# Reading a minibinder's interface with holo-[acyl-carrier-protein] synthase

A tryptophan presents its broad ring on a helical stretch of the target, holo-[acyl-carrier-protein] synthase from an unclassified Candidatus Omnitrophota bacterium. It belongs to the site addressed here by a 63-residue minibinder. All structures and outcomes are computed rather than measured, with effects on binding judged from predicted complexes.

Target sequence: MILGIGTDIIEIDRIQKAIERWGRSFLKHVFHDEEIRYAQKFKFPAQHFAARFAAKEAVYKAIGNNKHLGWKDIKILNDANGKPYCVLSDRKFKHKILISISHTRNYAVASAVIAA

Starting binder: SLSPSQDRQWKVLLAALRRLQARGITKKTAARAYMIEQLRANGIDKIDEKSLNEFVDIFMDPD

Folding the sequences together gives this model.
């Protein structure tokens, strides 16, 4: 049963500008070290950070805008095949969270589905 | 690196940003006003307005 859906899109340039302006301070407020290390492996880390930013927001919307759910409470990781998946810090959340991510040169988009 | 007070302001601004985005509020003037209200509601009386304005400029749309 589908309990919720969320979608978010962000201009990669906004994330690039935030990184250029505030660097590690910005990154550490939004992303776990594990997410930072993954994105920084690539020639163009900003698109990977933007994708995770969009995915965290998509999950937040899909859950129903829980005001207690912070940016770092939603972790976006990759499995052995490179497929993104979501882990919540809230151990009491018992539903499945499904995500999908896409990007172009200028935009990152993510979708999230909460399934019972 | 951020001082403790700058760190606290950042946390409030990021939380406000997520709430604005979820509500579809995108314009600088409305977003800035909401962010100021959130900062004051969280006990931040002396706002770092330069950082606030930079944050708004990066994440919000022109009016």
């Amino acid at each position: 049963m589908i309990l919720g859906i969320g979608t978010d899109i962000i201009e990669i340039d906004r994330i690039q500008k935030a990184i250029e302006r505030w660097g590690r301070s910005f990154l550490k407020h939004v992303f776990h070290d594990e997410e930072i290390r993954y994105a920084q492996k690539f020639k163009f880390p900003a698109q990977h950070f933007a994708a995770r930013f969009a995915a965290k927001e998509a999950v937040y919307k899909a859950i129903g805008n829980n005001k207690h759910l912070g940016w770092k409470d939603i972790k976006i990781l990759n499995d052995a095949n490179g497929k993104p998946y979501c882990v919540l810090s809230d151990r009491k959340f018992k539903h499945k969270i499904l995500i999908s991510i896409s990007h172009t040169r200028n935009y990152a988009v993510a979708s999230a589905v909460i399934a019972a | 690196s951020l001082s403790p007070s700058q760190d606290r302001q950042w946390k409030v601004l990021l939380a406000a940003l997520r709430r604005l985005q979820a509500r579809g509020i995108t314009k600088k003037t409305a977003a800035r006003a909401y962010m100021i209200e959130q900062l004051r509601a969280n006990g931040i009386d002396k706002i770092d307005e330069k950082s606030l304005n930079e944050f708004v400029d990066i994440f919000m749309d022109p009016d």

That tryptophan is target Trp22. The binder's third helix lies against it and target Arg14, Ala18 and Arg21, while its first helix runs past target His29, Trp71 and Tyr60. Each candidate carries one mutation and is compared with its parent, the best design so far.

## Phe59 to Val

The binder bearing Phe59 to Val is predicted to engage the target far less tightly than the parent does. Phe59, in the third helix, rests against target Ala18, Phe26 and Phe53. With valine, the binder cannot be placed reliably, probably because the short side chain cannot fill this hydrophobic patch. Phe59 stays.

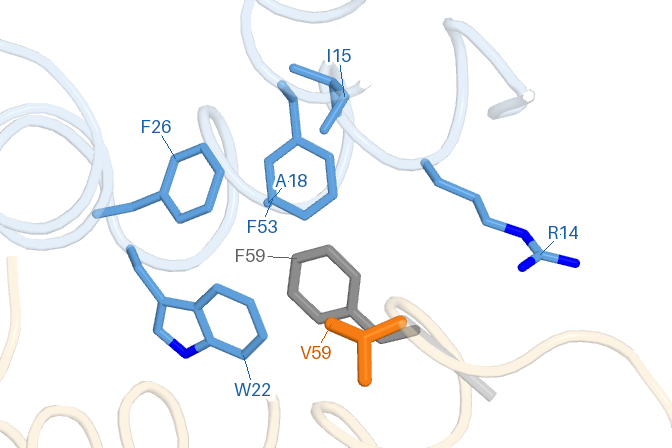
Binder Phe59 (gray, old) to Val (orange, new), with target residues including Ala18, Phe26 and Phe53 in blue. In every panel, a dashed line is a polar contact in that particular model; the text counts only contacts that most of the models share.

## Arg18 to Met

Upon mutation of Arg18 to Met, the complex is predicted to form more readily. This first-helix arginine touches target Tyr60, Gly70 and Trp71 and hydrogen-bonds to the Leu69 backbone. Methionine gives up that bond, keeps the packing and also reaches target Lys56. A flexible, uncharged chain plausibly suits these aromatic neighbours and the nearby positive charge. This candidate becomes the parent.

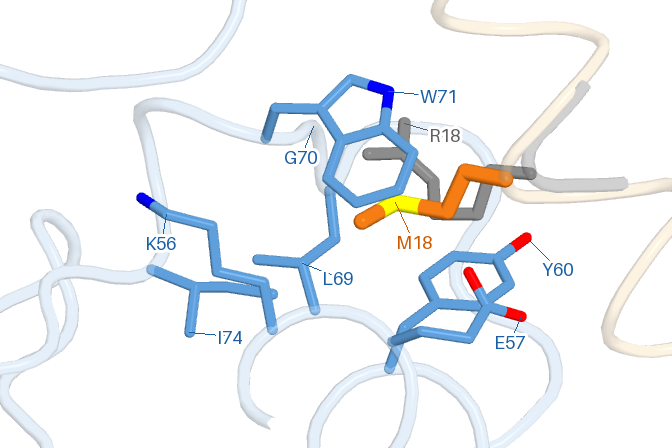
Binder Arg18 to Met among target Lys56, Tyr60, Leu69 and Trp71.

## Phe55 to Glu

Phe55 to Glu leaves a much weaker binder in the prediction. From the third helix, Phe55 leans on target Trp22, whereas the glutamate candidate has no dependable docked structure. Replacing a nonpolar partner of the tryptophan with a charge is the likely cost. Phe55 is retained.

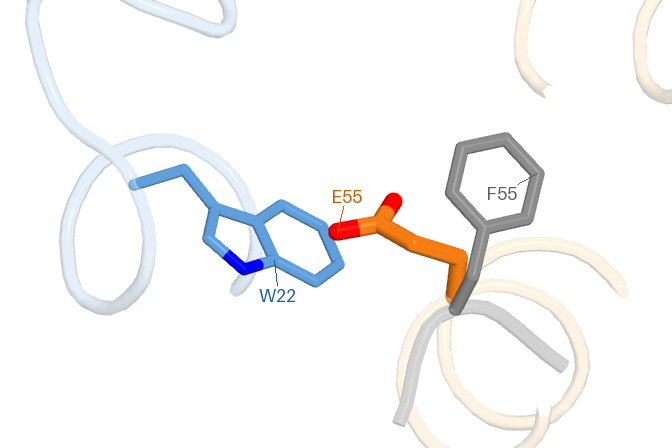
Binder Phe55 to Glu beside target Trp22, with the candidate overlaid on the parent's pose.

## Gln21 to Arg

With Gln21 to Arg, the binder's modelled hold on the target tightens. In the first helix, glutamine touches only target Glu57. Arginine keeps that contact, reaches target Phe53, forms a salt bridge with Asp8 and hydrogen-bonds to the Ile9 backbone. Either the added packing or the polar bonds could account for the gain. The mutation is carried forward alongside Met18.

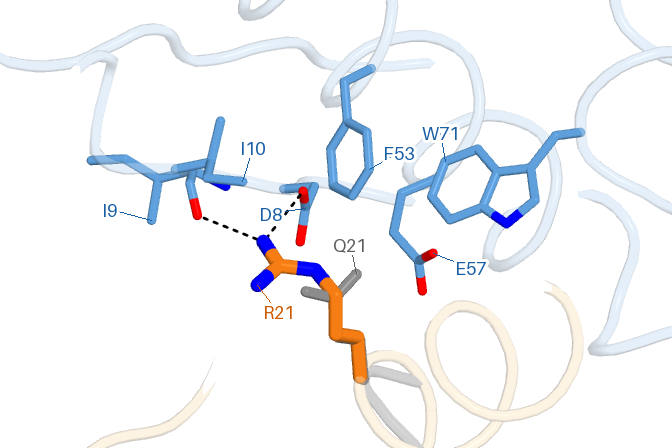
Binder Gln21 to Arg near target Asp8, Ile9, Phe53 and Glu57.

## Ala22 to His

Ala22 to His: essentially no change in predicted binding. This first-helix alanine sits against target Tyr60 and Lys61, with a backbone hydrogen bond to Glu57. Histidine repeats those contacts, so its ring seems to add little. The parent stands.

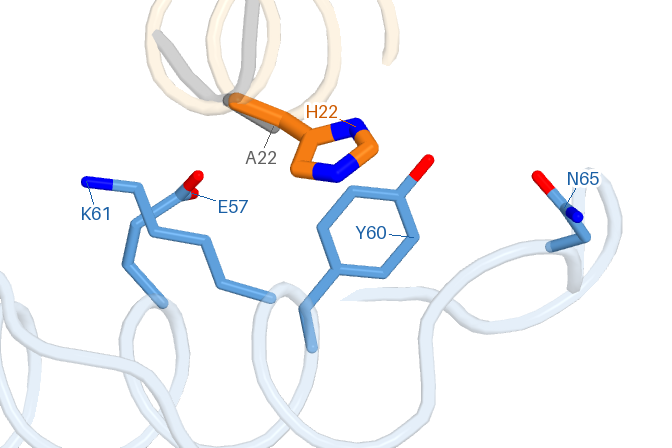
Binder Ala22 to His beside target Glu57, Tyr60 and Lys61.

## Met18 to Tyr

As for Met18 to Tyr, the binder is expected to end up binding worse. Tyrosine keeps methionine's partners, adds target Glu57 and hydrogen-bonds to the target Lys56 backbone, while binder Leu17 loses touch with target Trp71. The rigid ring may fit less comfortably than methionine, a reminder that a new hydrogen bond need not help. Met18 stays.

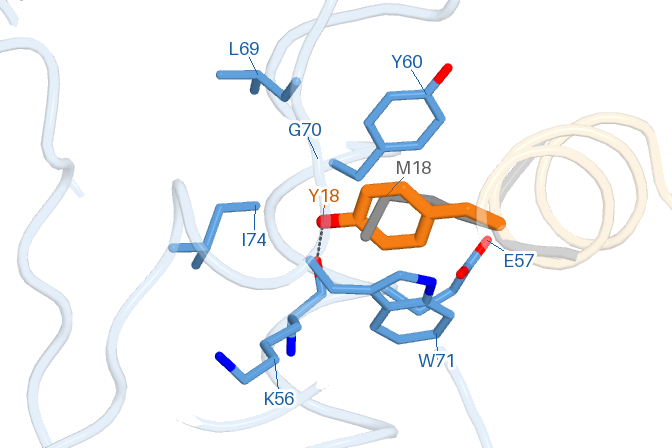
Binder Met18 to Tyr among target Lys56, Glu57, Tyr60 and Trp71.

## Ile58 to His

The binder bearing Ile58 to His is computed to engage the target about as tightly as the parent does. This third-helix isoleucine lies across target Arg14, Lys17, Ala18, Arg21 and Trp22. Histidine loses target Arg21 but adds a hydrogen bond to the Arg14 backbone. These changes and several shifts elsewhere may cancel out. Ile58 is kept.

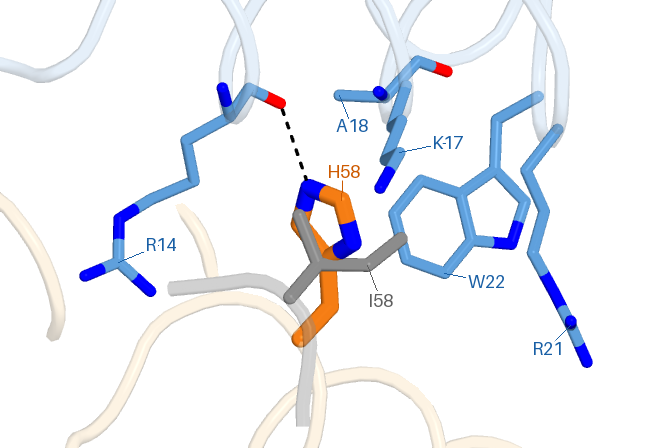
Binder Ile58 to His against target Arg14, Lys17, Ala18, Arg21 and Trp22.

## Trp10 to Leu

Upon mutation of Trp10 to Leu, the complex is expected to form more readily. The first-helix tryptophan contacts target Trp22, Phe26 and His29, and leucine trades Phe26 for Ser25. Nearby, binder Leu2 reaches target Trp22, and binder Asp7 adds packing and a backbone hydrogen bond with target His29. Removing the bulky indole may let this end of the helix settle. This candidate becomes the parent.

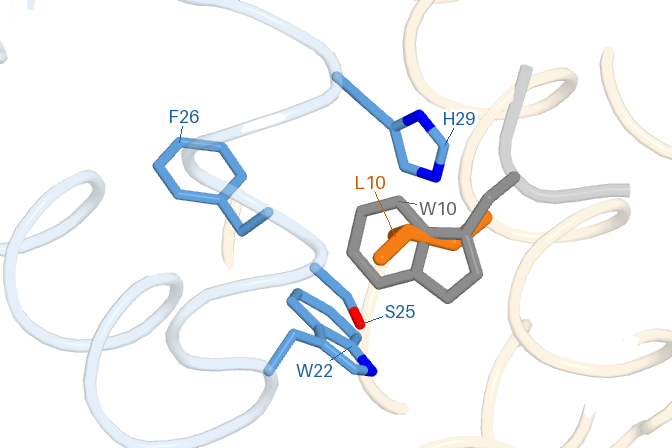
Binder Trp10 to Leu near target Trp22, Ser25, Phe26 and His29.

## Arg21 to Tyr

Changing binder Arg21 to Tyr leaves a design predicted to bind about equally well. The salt bridge to target Asp8 and the bond to Ile9 disappear, while packing against target Ile10, Phe53 and Glu57 survives. This suggests that arginine's advantage over glutamine owes more to packing than to charge. The parent keeps arginine.

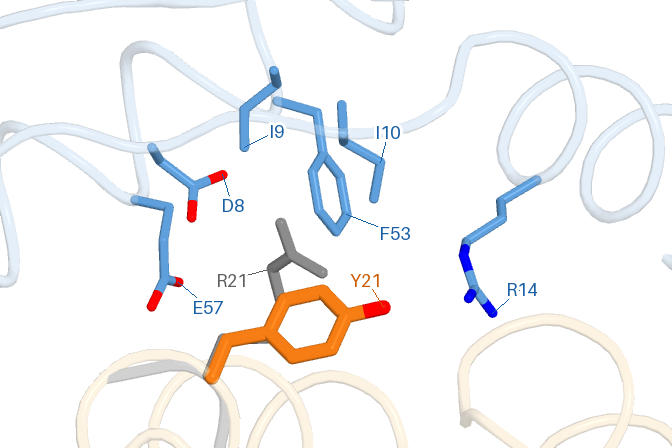
Binder Arg21 to Tyr near target Asp8, Ile10, Phe53 and Glu57.

## Leu10 to Val

With Leu10 to Val, the predicted hold on the target is about unchanged. Valine keeps target Trp22 but loses Ser25 and His29. Among other shifts, binder Asp7 gains a salt bridge to target Lys28 and binder Ser51 a hydrogen bond to target Trp22, which may compensate. Leu10 remains.

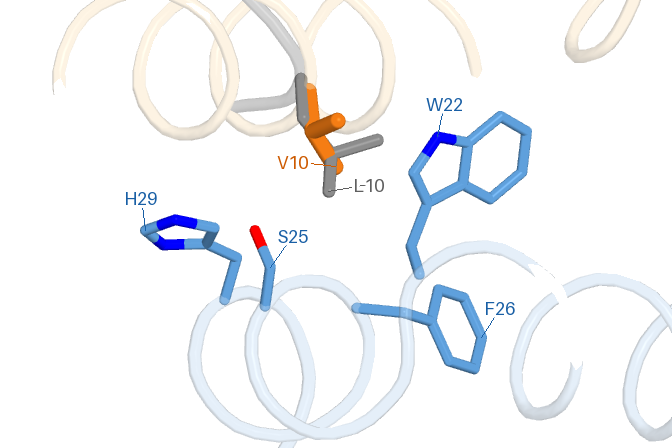
Binder Leu10 to Val beside target Trp22, Ser25 and His29.

## Ala22 to Ser

Ala22 to Ser: no appreciable change in computed binding. Like alanine, serine touches target Tyr60 and Lys61, and its hydroxyl finds no new partner. The hydrogen bond to target Glu57 comes from the binder's backbone, so it needs no particular side chain. Ala22 stays.

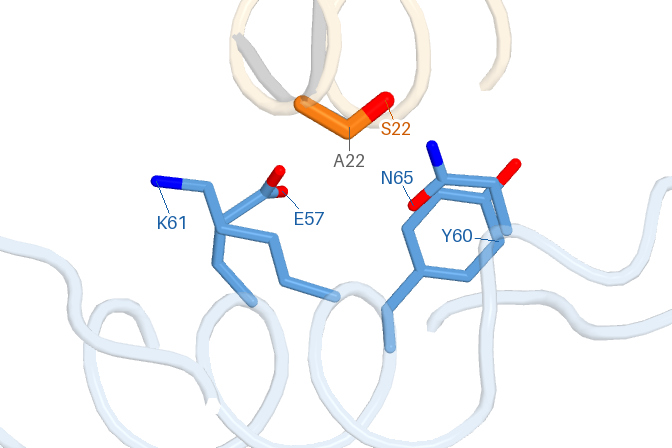
Binder Ala22 to Ser beside target Glu57, Tyr60 and Lys61.

## Arg21 to Phe

As for binder Arg21 to Phe, the candidate is predicted to bind about as well as the parent. Phenylalanine loses target Asp8, Ile9 and Ile10 but still meets Phe53 and Glu57, although binder Leu17 and Phe59 slip away from target Phe53. Arginine, tyrosine and phenylalanine all reach that ring where glutamine does not, which supports the packing interpretation. Arginine is retained.

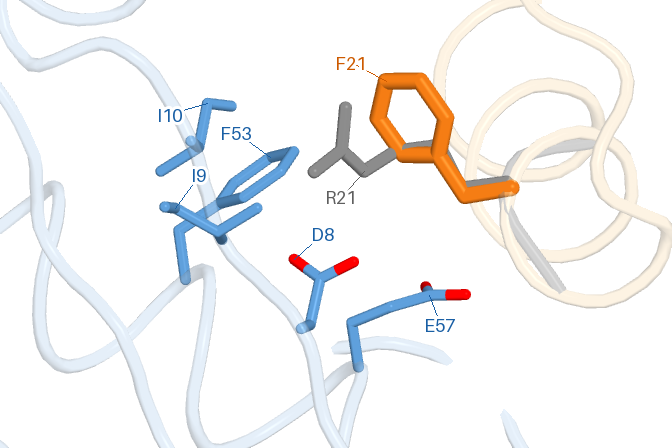
Binder Arg21 to Phe near target Asp8, Ile10, Phe53 and Glu57.

## Phe55 to Leu

Phe55 to Leu leaves a roughly equal binder in the model. Leucine preserves the contact with target Trp22, and binder Glu54 now touches that ring too, while more distant contacts come and go. Set beside the glutamate result, this suggests that the position needs a hydrophobic side chain, aromatic or otherwise. The parent is unchanged.

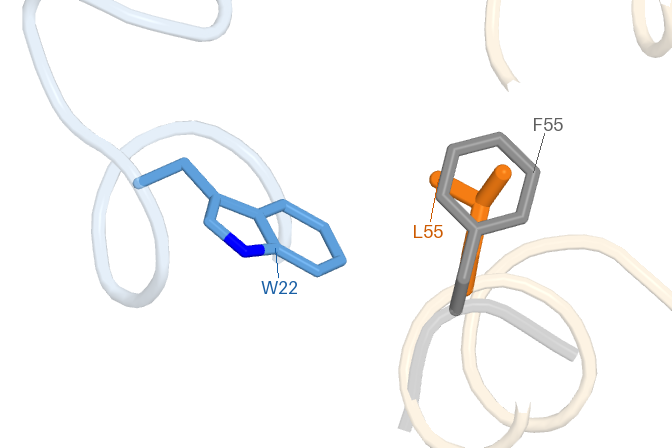
Binder Phe55 to Leu against target Trp22.

## Ala22 to Tyr

The binder bearing Ala22 to Tyr is expected to engage the target about as tightly as the parent does. Tyrosine keeps alanine's contacts and extends to target Gly64 and Asn65. That extra reach apparently earns little, so the position seems tolerant of size. Ala22 is kept.

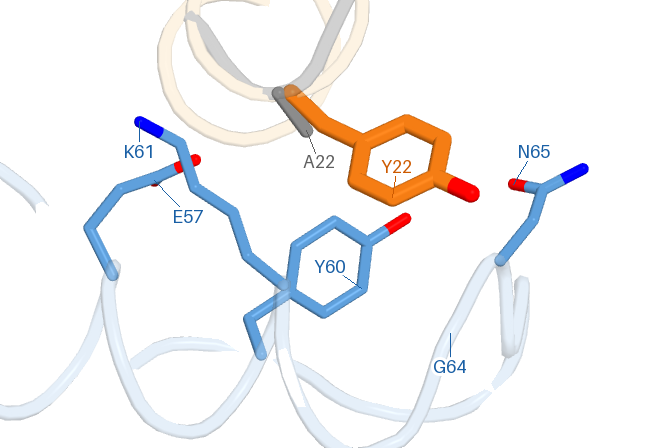
Binder Ala22 to Tyr near target Tyr60, Lys61, Gly64 and Asn65.

## Ala15 to Leu

Upon mutation of Ala15 to Leu, the modelled complex forms about as readily. This first-helix alanine only grazes target Trp71, whereas leucine rests on Gly70. Binder Arg19 gains packing with target Tyr60 and Lys67, but binder Phe59 loses target Phe53, perhaps an even trade. Ala15 remains.

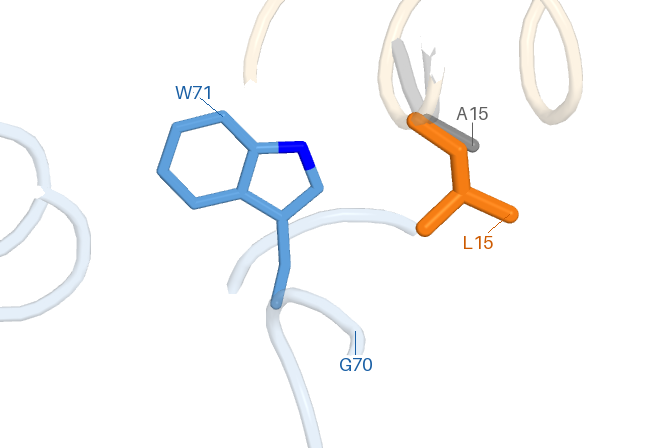
Binder Ala15 to Leu beside target Gly70 and Trp71.

## Leu10 to Phe

With Leu10 to Phe, the binder's computed hold stays much the same. Phenylalanine keeps leucine's partners and adds target Phe26, but binder Leu2 loses target Trp22 and binder Asp7 loses its backbone bond to target His29. A single ring seems acceptable where the larger tryptophan fares worse. Leu10 stays.

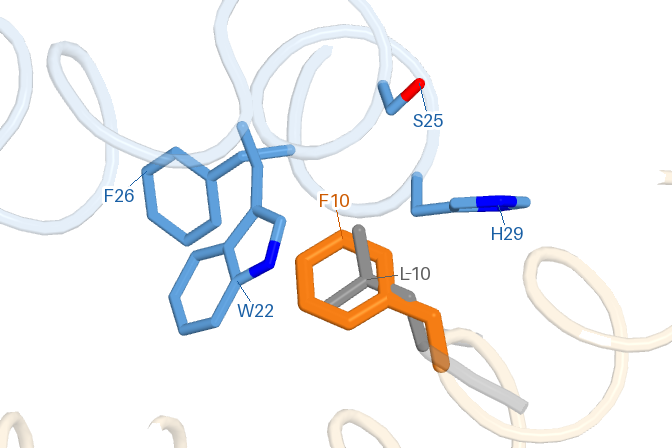
Binder Leu10 to Phe among target Trp22, Ser25, Phe26 and His29.

## Arg19 to Gln

Arg19 to Gln: no real change in predicted binding. From the first helix, arginine hydrogen-bonds to the backbone of target loop residues Lys67 and Leu69. Glutamine merely brushes target Tyr60 and Lys67. The lost bonds may be worth little because water can satisfy the same groups. Arg19 is retained.

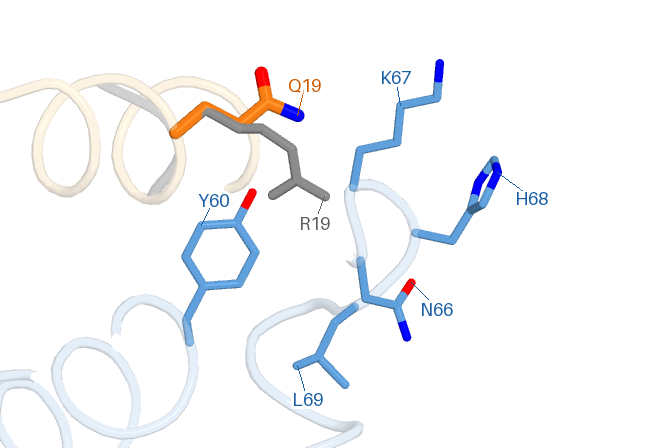
Binder Arg19 to Gln near target Tyr60, Lys67 and Leu69.

## Lys11 to Met

As for Lys11 to Met, the binder is expected to bind about as well as before. Both side chains lie against target His29 from the first helix, so the contact probably relies on the chain's nonpolar length rather than its charge. Lys11 stays.

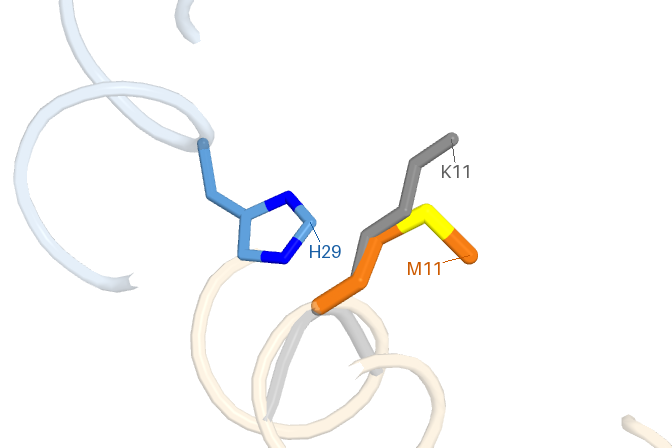
Binder Lys11 to Met beside target His29.

## The resulting design and what the target wants

The best design combines Trp10 to Leu, Arg18 to Met and Gln21 to Arg. It is predicted to bind far better than the start, with a confidently modelled interface.

Final binder: SLSPSQDRQLKVLLAALMRLRARGITKKTAARAYMIEQLRANGIDKIDEKSLNEFVDIFMDPD

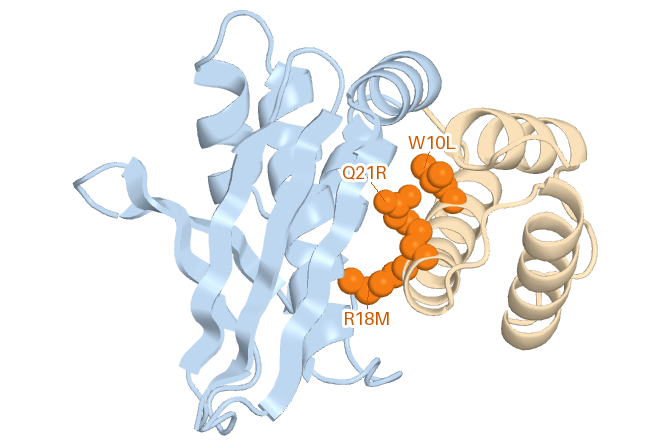
The whole final complex, with the target pale blue, the binder pale orange and the mutated side chains Leu10, Met18 and Arg21 as orange spheres.

On the binder's third helix, the predictions favor hydrophobic anchors: phenylalanine at position 59 against target Ala18, Phe26 and Phe53, and phenylalanine or leucine at 55 against target Trp22. Nearby, the binder's backbone and Asp61 hold target Arg14, although no candidate isolates their contribution.

On the first helix, they favor flexible, uncharged methionine at 18 beside target Tyr60 and Trp71. Position 21 suits a side chain large enough to reach target Phe53, whether arginine, tyrosine or phenylalanine. Position 10 does best with a hydrophobic residue smaller than tryptophan. Binder positions 11, 15, 19, 22 and 58 accept the replacements tried without clear benefit.

Above all, the predictions argue against shrinking binder position 59 to valine or placing glutamate at 55. They also disfavor arginine or tyrosine at 18, glutamine at 21 and tryptophan at 10. Overall, they favor well-fitted packing against the target's aromatic residues over additional polar bonds.